The target is a bacterial regulatory protein of the LuxR family.

Target sequence: MKFTKFIKPELEQIKENANFTEEEERIFSLLCRGFSQKQISTKENLSLRTIEYRVRDIKDKIERTGVFDWMKKNC

Starting nanobody, numbered sequentially along the chain: QLQLVESGGGLVQAGGSMRLSCAASGSGHFFASGWHRQAPGKQRELVAAIVVDLTNYDDSVKGRFTISRDNTKNTVYLQMNSLKVEDTAVYYCARLENTRGRSYVYWGQGTQVTVSS

The predicted pose of the binder on its target:
Amino acid sequence: MKFTKFIKPELEQIKENANFTEEEERIFSLLCRGFSQKQISTKENLSLRTIEYRVRDIKDKIERTGVFDWMKKNC
Amino acid sequence: QLQLVESGGGLVQAGGSMRLSCAASGSGHFFASGWHRQAPGKQRELVAAIVVDLTNYDDSVKGRFTISRDNTKNTVYLQMNSLKVEDTAVYYCARLENTRGRSYVYWGQGTQVTVSS
């Protein structure tokens, strides 16, 4: 429960390979903190529909980083 | 320090269902979470993973297991349906977090799931 395994180079490279824009990084950070897309729409002063498109693009980028394959190897 | 607490394991008959929970005792700033399992004499294997709401499953559990998260409770769930004897294992939750630009993996202590025929 309090075991920590440091895997910085590979995990940080995966995150850098996502190539998020500054806007995408802000939105991704809010998603990770548990904010809803409606809440993010308010915080970023963008329409909900725009946030929906940004989130879809963010998810596509995450999927292409290979993070799920990394998780399989580092069990 | 982040602490992960698994709960929900136990004994269940084949064909049954069970839900595991993984609650974190810190703030909910994680980007990925997963459930792993280790059966006796076998290597630990990833069962299901979630990044935001993107999910990935081991082929052996697709269609039977569902990973989800409740951001308001800082909790990740594994719903296991149509359980088989070969699903018997200790199940561990893992969480990938970024703190001050460093990435860490945290593990729970595990919960036993036993499926009887």

All structures and binding effects here come from computation, not from measurement.

## Round 1: Ser103

We begin with tryptophan in place of Ser103, a CDR3 residue that touches target Leu11 and hydrogen-bonds to Glu12. The variant's affinity is estimated to be close to that of the starting design, which remains the parent. The indole reaches target Val67 and Trp70, but the binder shifts and loses its Leu11 contacts, so the exchange probably evens out.

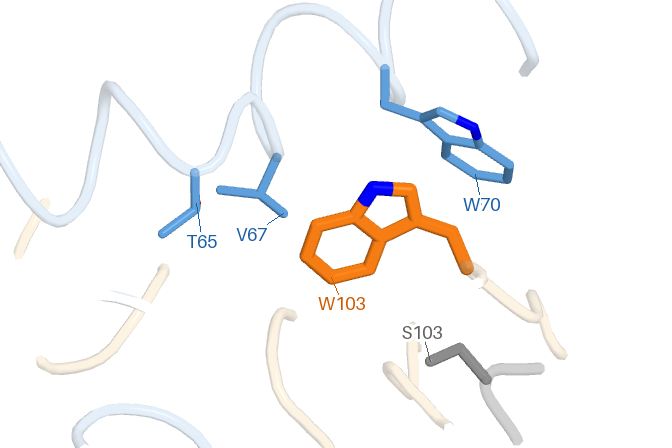
Tryptophan (orange) in place of Ser103 (gray, overlaid on the new pose), with target Val67 and Trp70 in blue. Throughout, dashed lines are the polar contacts of just the one model drawn; only those that persist from model to model count as bonds in the text.

## Round 2: Leu54, Asn98, Tyr104

Phenylalanine goes in place of Leu54, which sits in CDR2 against target Lys59, Ile62, Glu63 and Phe68. In CDR3, leucine replaces Asn98, hydrogen-bonded to target Glu12, and proline replaces Tyr104, beside target Thr4 and Phe6. My read of the prediction: probably a loss in affinity. No reliable pose emerges, so contacts cannot say which mutation is responsible.

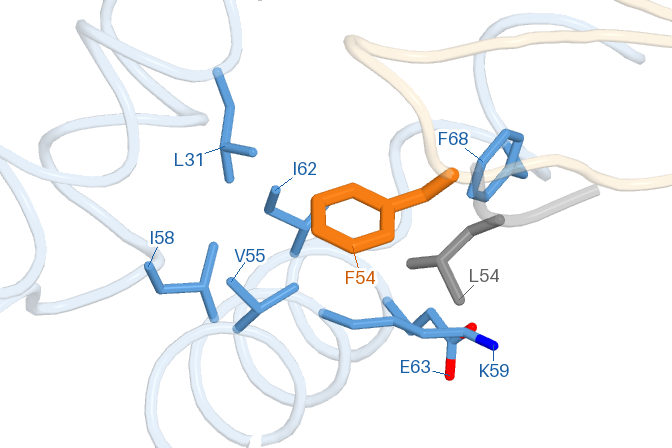
Phenylalanine in place of Leu54, near target Lys59, Ile62, Glu63 and Phe68.

## Round 3: Val51, Arg102

Val51 in CDR2 rests on target Ile62 and Phe68, and Arg102 in CDR3 on target Phe6. Introduce methionine and valine, respectively, and you get a predicted decline in binding. The binder's placement becomes uncertain, leaving the cause open.

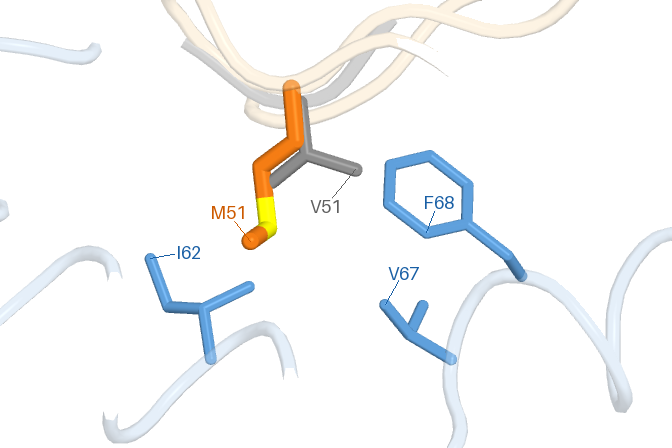
Methionine in place of Val51, overlaid on the parent's pose with target Ile62, Val67 and Phe68.

## Round 4: Val51, Asn56

Val51 shares target Phe68 with its CDR2 neighbor Asn56. Given isoleucine in place of Val51 and arginine in place of Asn56, the binder is expected to bind better, and this becomes the parent. Isoleucine adds target Phe28 and Val67 to valine's contacts, while arginine keeps Phe68 and forms a salt bridge with target Glu63. Fuller hydrophobic packing and charge pairing may both contribute.

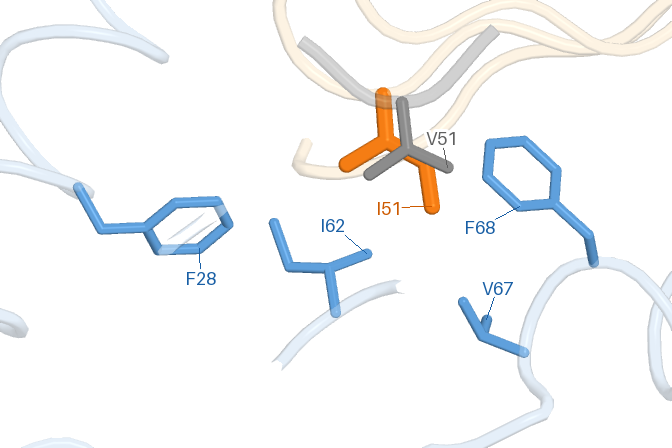
Isoleucine in place of Val51, with target Phe28, Ile62, Val67 and Phe68.

## Round 5: Leu54, Arg56, Leu96

Next come glutamine in place of Leu54 and tyrosine in place of Arg56, both at target Glu63 and Phe68, plus methionine in place of CDR3's Leu96, which touches target Leu11 and Met71. Affinity is estimated to be far below the parent's. There is no dependable pose, but making a packed leucine polar and removing a salt bridge are plausible costs.

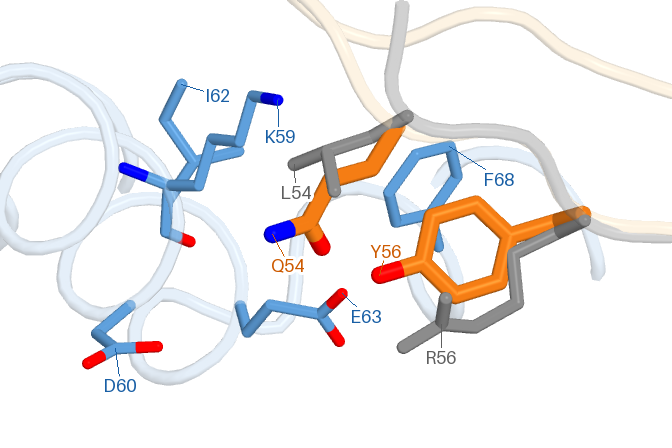
Glutamine and tyrosine in place of Leu54 and Arg56, overlaid on the parent's pose near target Lys59, Glu63 and Phe68.

## Round 6: Leu54, Asn98

Threonine goes in place of Leu54, against the target's Lys59–Glu63 helical turn, and serine in place of Asn98, now hydrogen-bonded to target Lys15. I read the prediction as a large loss in affinity. The shorter side chains may fail to reach their partners, though the modelled complex is too uncertain to show it.

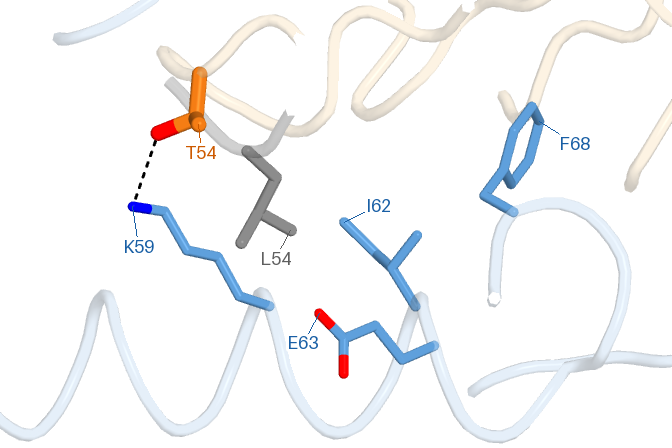
Threonine in place of Leu54, with target Lys59, Ile62, Glu63 and Phe68.

## Round 7: Ile51, Leu54, Gly101

Ile51 and Leu54 both cover target Ile62 and Phe68, while CDR3's Gly101 grazes target Glu12. Put glutamate in place of the first two and histidine in place of the glycine, and predicted binding falls sharply. No convincing pose remains. I suspect the cost of burying carboxylates on a hydrophobic patch next to the target's acidic Glu63.

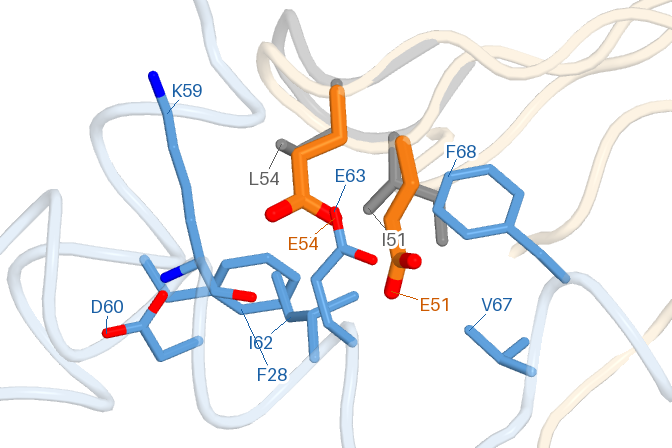
Glutamates in place of Ile51 and Leu54, overlaid on the parent's pose with target Phe28, Ile62, Glu63 and Phe68.

## Round 8: Leu54, Tyr104

This round pairs phenylalanine in place of Leu54, on the same target helix, with glutamate in place of Tyr104, now against target Lys5 and Ile7. The variant is expected to bind worse. Of leucine's target partners, phenylalanine keeps only Lys59, and the glutamate merely brushes target Phe6 and Leu11. Thinner packing at either site could explain the drop.

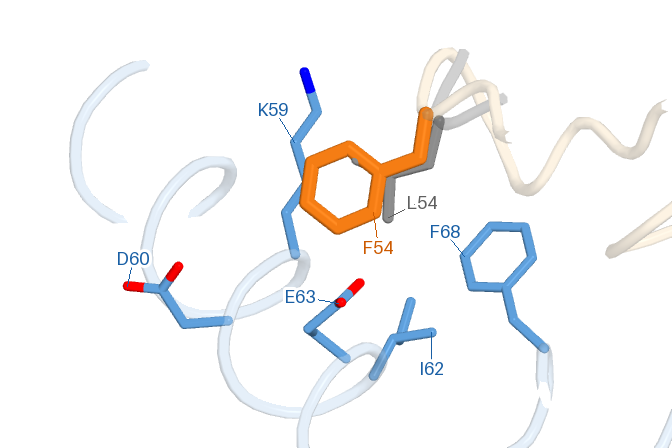
Phenylalanine in place of Leu54, with target Lys59, Ile62, Glu63 and Phe68.

## Round 9: Tyr104

Now proline alone goes in place of Tyr104, facing Lys5 and Ile7 on the target's strand. Its affinity is estimated to be higher than the parent's, and the mutation is carried forward. Proline keeps both partners, and binder Thr99 gains a backbone hydrogen bond to target Lys15, though some other CDR3 packing is lost. Proline may stiffen the loop in a useful shape, which suggests that round 2 suffered from the accompanying mutations.

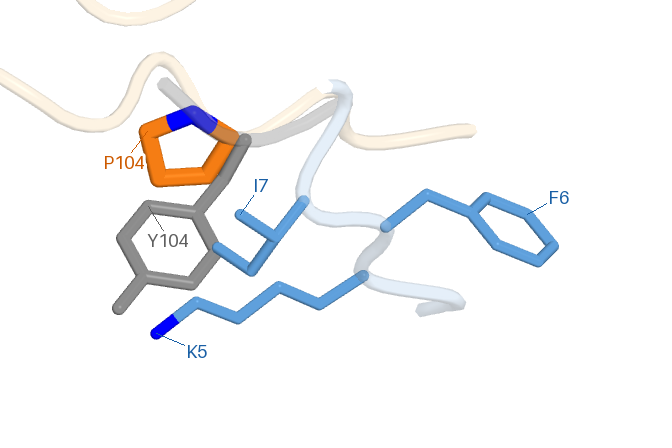
Proline in place of Tyr104, beside target Lys5, Phe6 and Ile7.

## Round 10: Phe31, Arg100

Tyrosine goes in place of CDR1's Phe31, which lies against target Lys15 and Phe28, and glutamine in place of CDR3's Arg100, which has no consistent partner. My read of the prediction: probably a large loss in affinity. The ring keeps target Phe28 but trades Lys15 for Ile14. Its hydroxyl may suit this largely nonpolar site poorly, although the lost arginine charge could also matter.

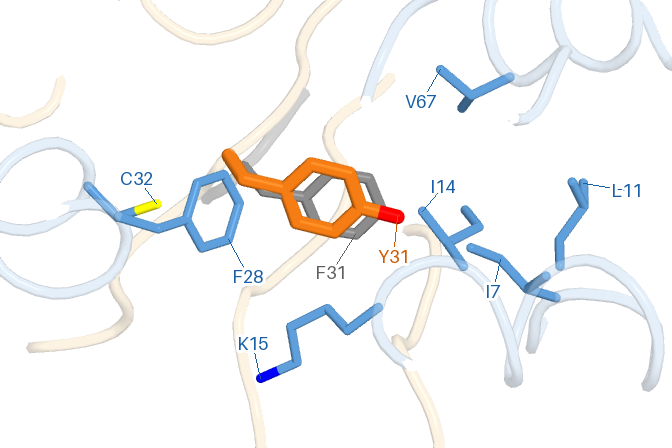
Tyrosine in place of Phe31, with target Leu11, Ile14, Lys15 and Phe28.

## Round 11: Gly101, Val105

In CDR3, Gly101 skims target Glu12 and Lys15, and Val105 pairs backbone to backbone with target Phe6. Introduce asparagine and tyrosine, respectively, and you get no real shift in computed binding, so the parent stays. The backbone bond survives, as it needs no particular side chain. Tyrosine also reaches target Trp70, without evident benefit.

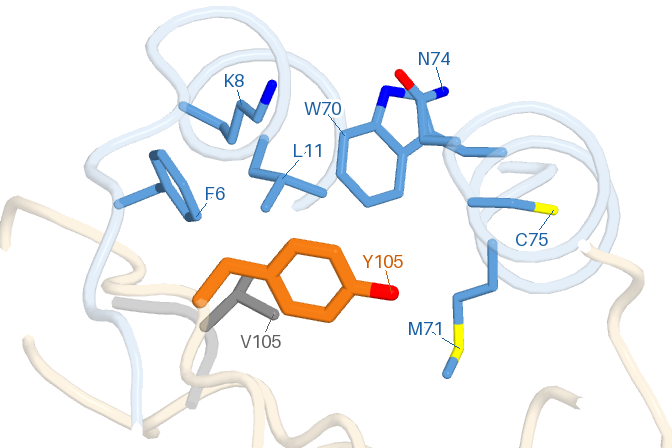
Tyrosine in place of Val105, near target Phe6 and Trp70.

## Round 12: Phe31

With aspartate in place of Phe31, the ring against target Lys15 and Phe28, the binder is expected to bind far worse. Only the Phe28 contact remains, and binder Tyr106 loses target Phe3. A short, charged side chain is probably a poor substitute for a broad hydrophobic face.

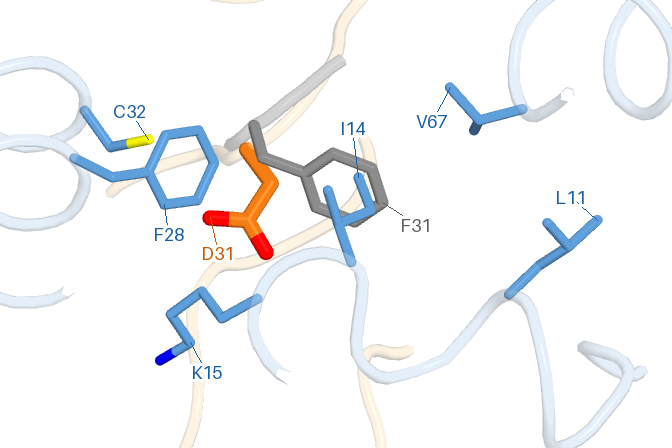
Aspartate in place of Phe31, with target Leu11, Lys15 and Phe28.

## Round 13: Arg56

Tryptophan goes in place of Arg56, which pairs with target Glu63 and leans on Phe68. Affinity is estimated to be far lower than the parent's. The indole keeps Phe68 and adds target Lys72, but that apparently cannot make up for the missing salt bridge.

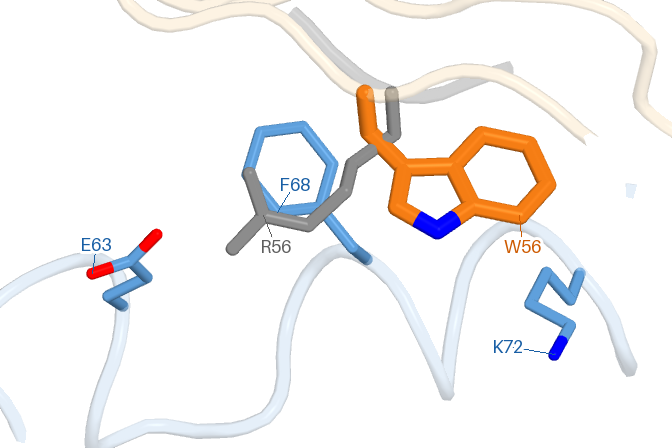
Tryptophan in place of Arg56, with target Glu63, Phe68 and Lys72.

## Round 14: Phe31, Arg56

Tryptophan again replaces Arg56, the partner of target Glu63, now with leucine in place of Phe31 at target Lys15 and Phe28. I read this prediction as a large loss in affinity. The binder shifts, leucine settles against target Leu11, Ile14 and Phe28, and CDR3 contacts rearrange. Since the tryptophan is so costly alone, leucine's own effect is unclear.

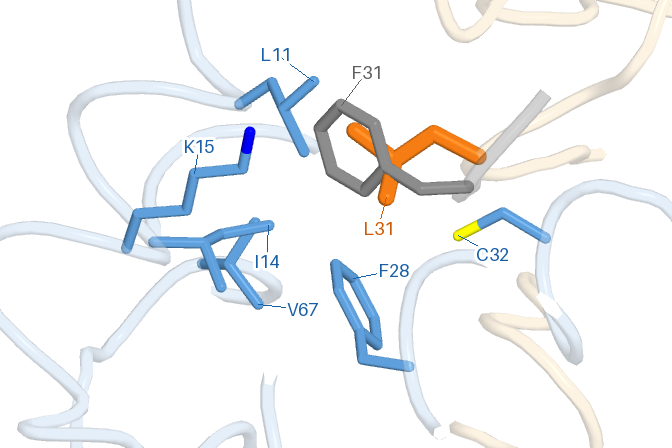
Leucine in place of Phe31, with target Leu11, Ile14, Lys15 and Phe28.

## Round 15: Arg56

Introduce histidine in place of Arg56, at target Glu63 and Phe68, and you get a steep decline in predicted binding. Again the Phe68 contact persists and the salt bridge goes. Histidine is probably too short, and too seldom charged, to stand in for arginine.

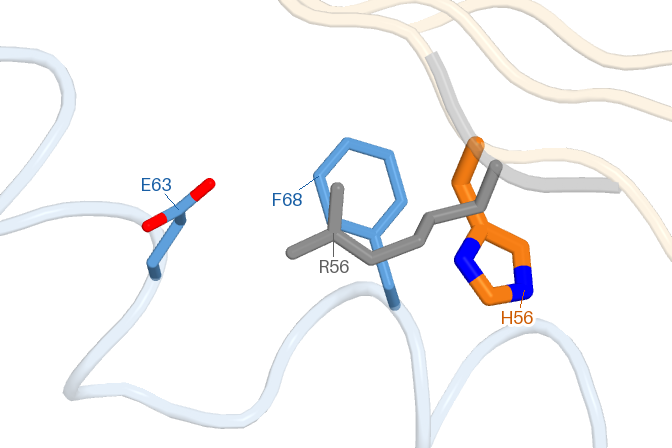
Histidine in place of Arg56, with target Glu63 and Phe68.

## Round 16: Ser33, Leu96, Glu97

Tyrosines go in place of CDR1's Ser33, which grazes target Met71, and CDR3's Leu96, which touches target Leu11. Serine replaces Glu97, which has no stable partner. The binder is expected to bind better, and all three mutations are kept. Tyr96 spans target Leu11, Trp70 and Met71, Ser97 makes a backbone hydrogen bond to target Lys15, and Tyr33 stays marginal. Binder Gly101 and Ser103 also gain hydrogen bonds to target Glu12. Broader packing and a better-seated loop are plausible reasons, but no single mutation can take the credit.

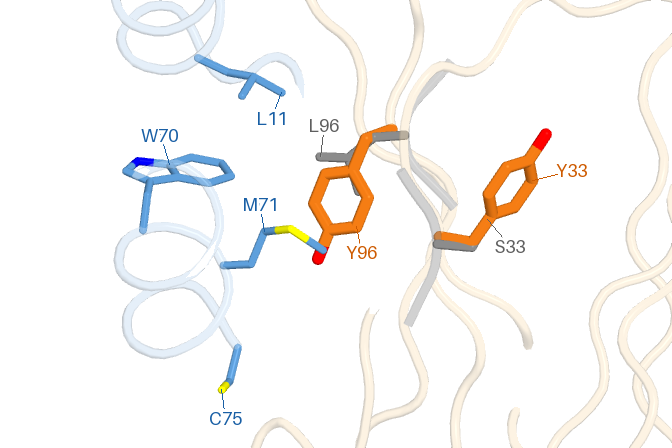
Tyrosines in place of Leu96 and Ser33, with target Leu11, Trp70 and Met71.

## Round 17: Arg56

Valine goes in place of Arg56, which still engages target Glu63 and Phe68. Affinity is estimated to be far below the parent's. No trustworthy pose results, but valine cannot form a salt bridge, which fits the other replacements here.

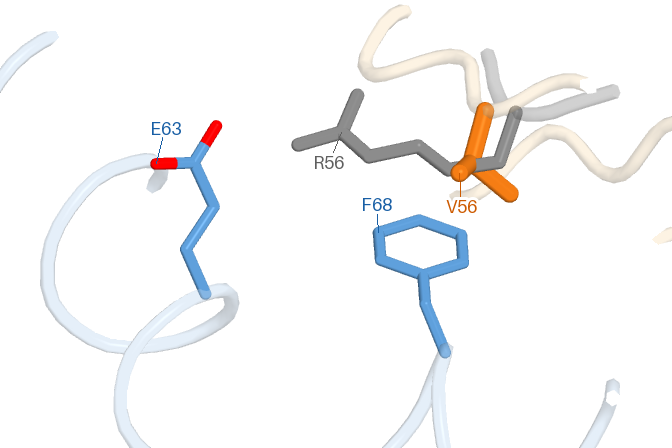
Valine in place of Arg56, with target Glu63 and Phe68.

## What the predictions favor

The best design is the round 16 variant, predicted to bind far better than the start, with a confidently modelled interface. It carries Tyr33, Ile51, Arg56, Tyr96, Ser97 and Pro104.

Final sequence: QLQLVESGGGLVQAGGSMRLSCAASGSGHFFAYGWHRQAPGKQRELVAAIIVDLTRYDDSVKGRFTISRDNTKNTVYLQMNSLKVEDTAVYYCARYSNTRGRSPVYWGQGTQVTVSS

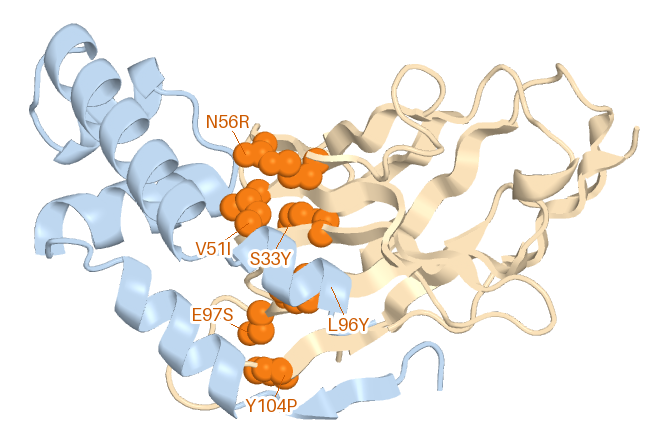
The final complex, with the target pale blue, the binder pale orange and the side chains that differ from the start as orange spheres.

In CDR2, the predictions favor branched aliphatic side chains, Ile51 and Leu54, over target Ile62 and Phe68, with Arg56 alongside to reach target Glu63. In CDR1 they favor a nonpolar ring, Phe31, against target Phe28. In CDR3 they favor Pro104 beside the backbone pairing with the target's strand and, as part of a combined change, Tyr96 across target Leu11, Trp70 and Met71.

They argue most directly against replacing binder Arg56 or putting aspartate at position 31. Variants with a polar or aromatic residue at 54, or methionine or glutamate at 51, also fare poorly, though always alongside other mutations. Aromatics at binder positions 103 and 105 appear tolerated, but their extra contacts bring no predicted gain.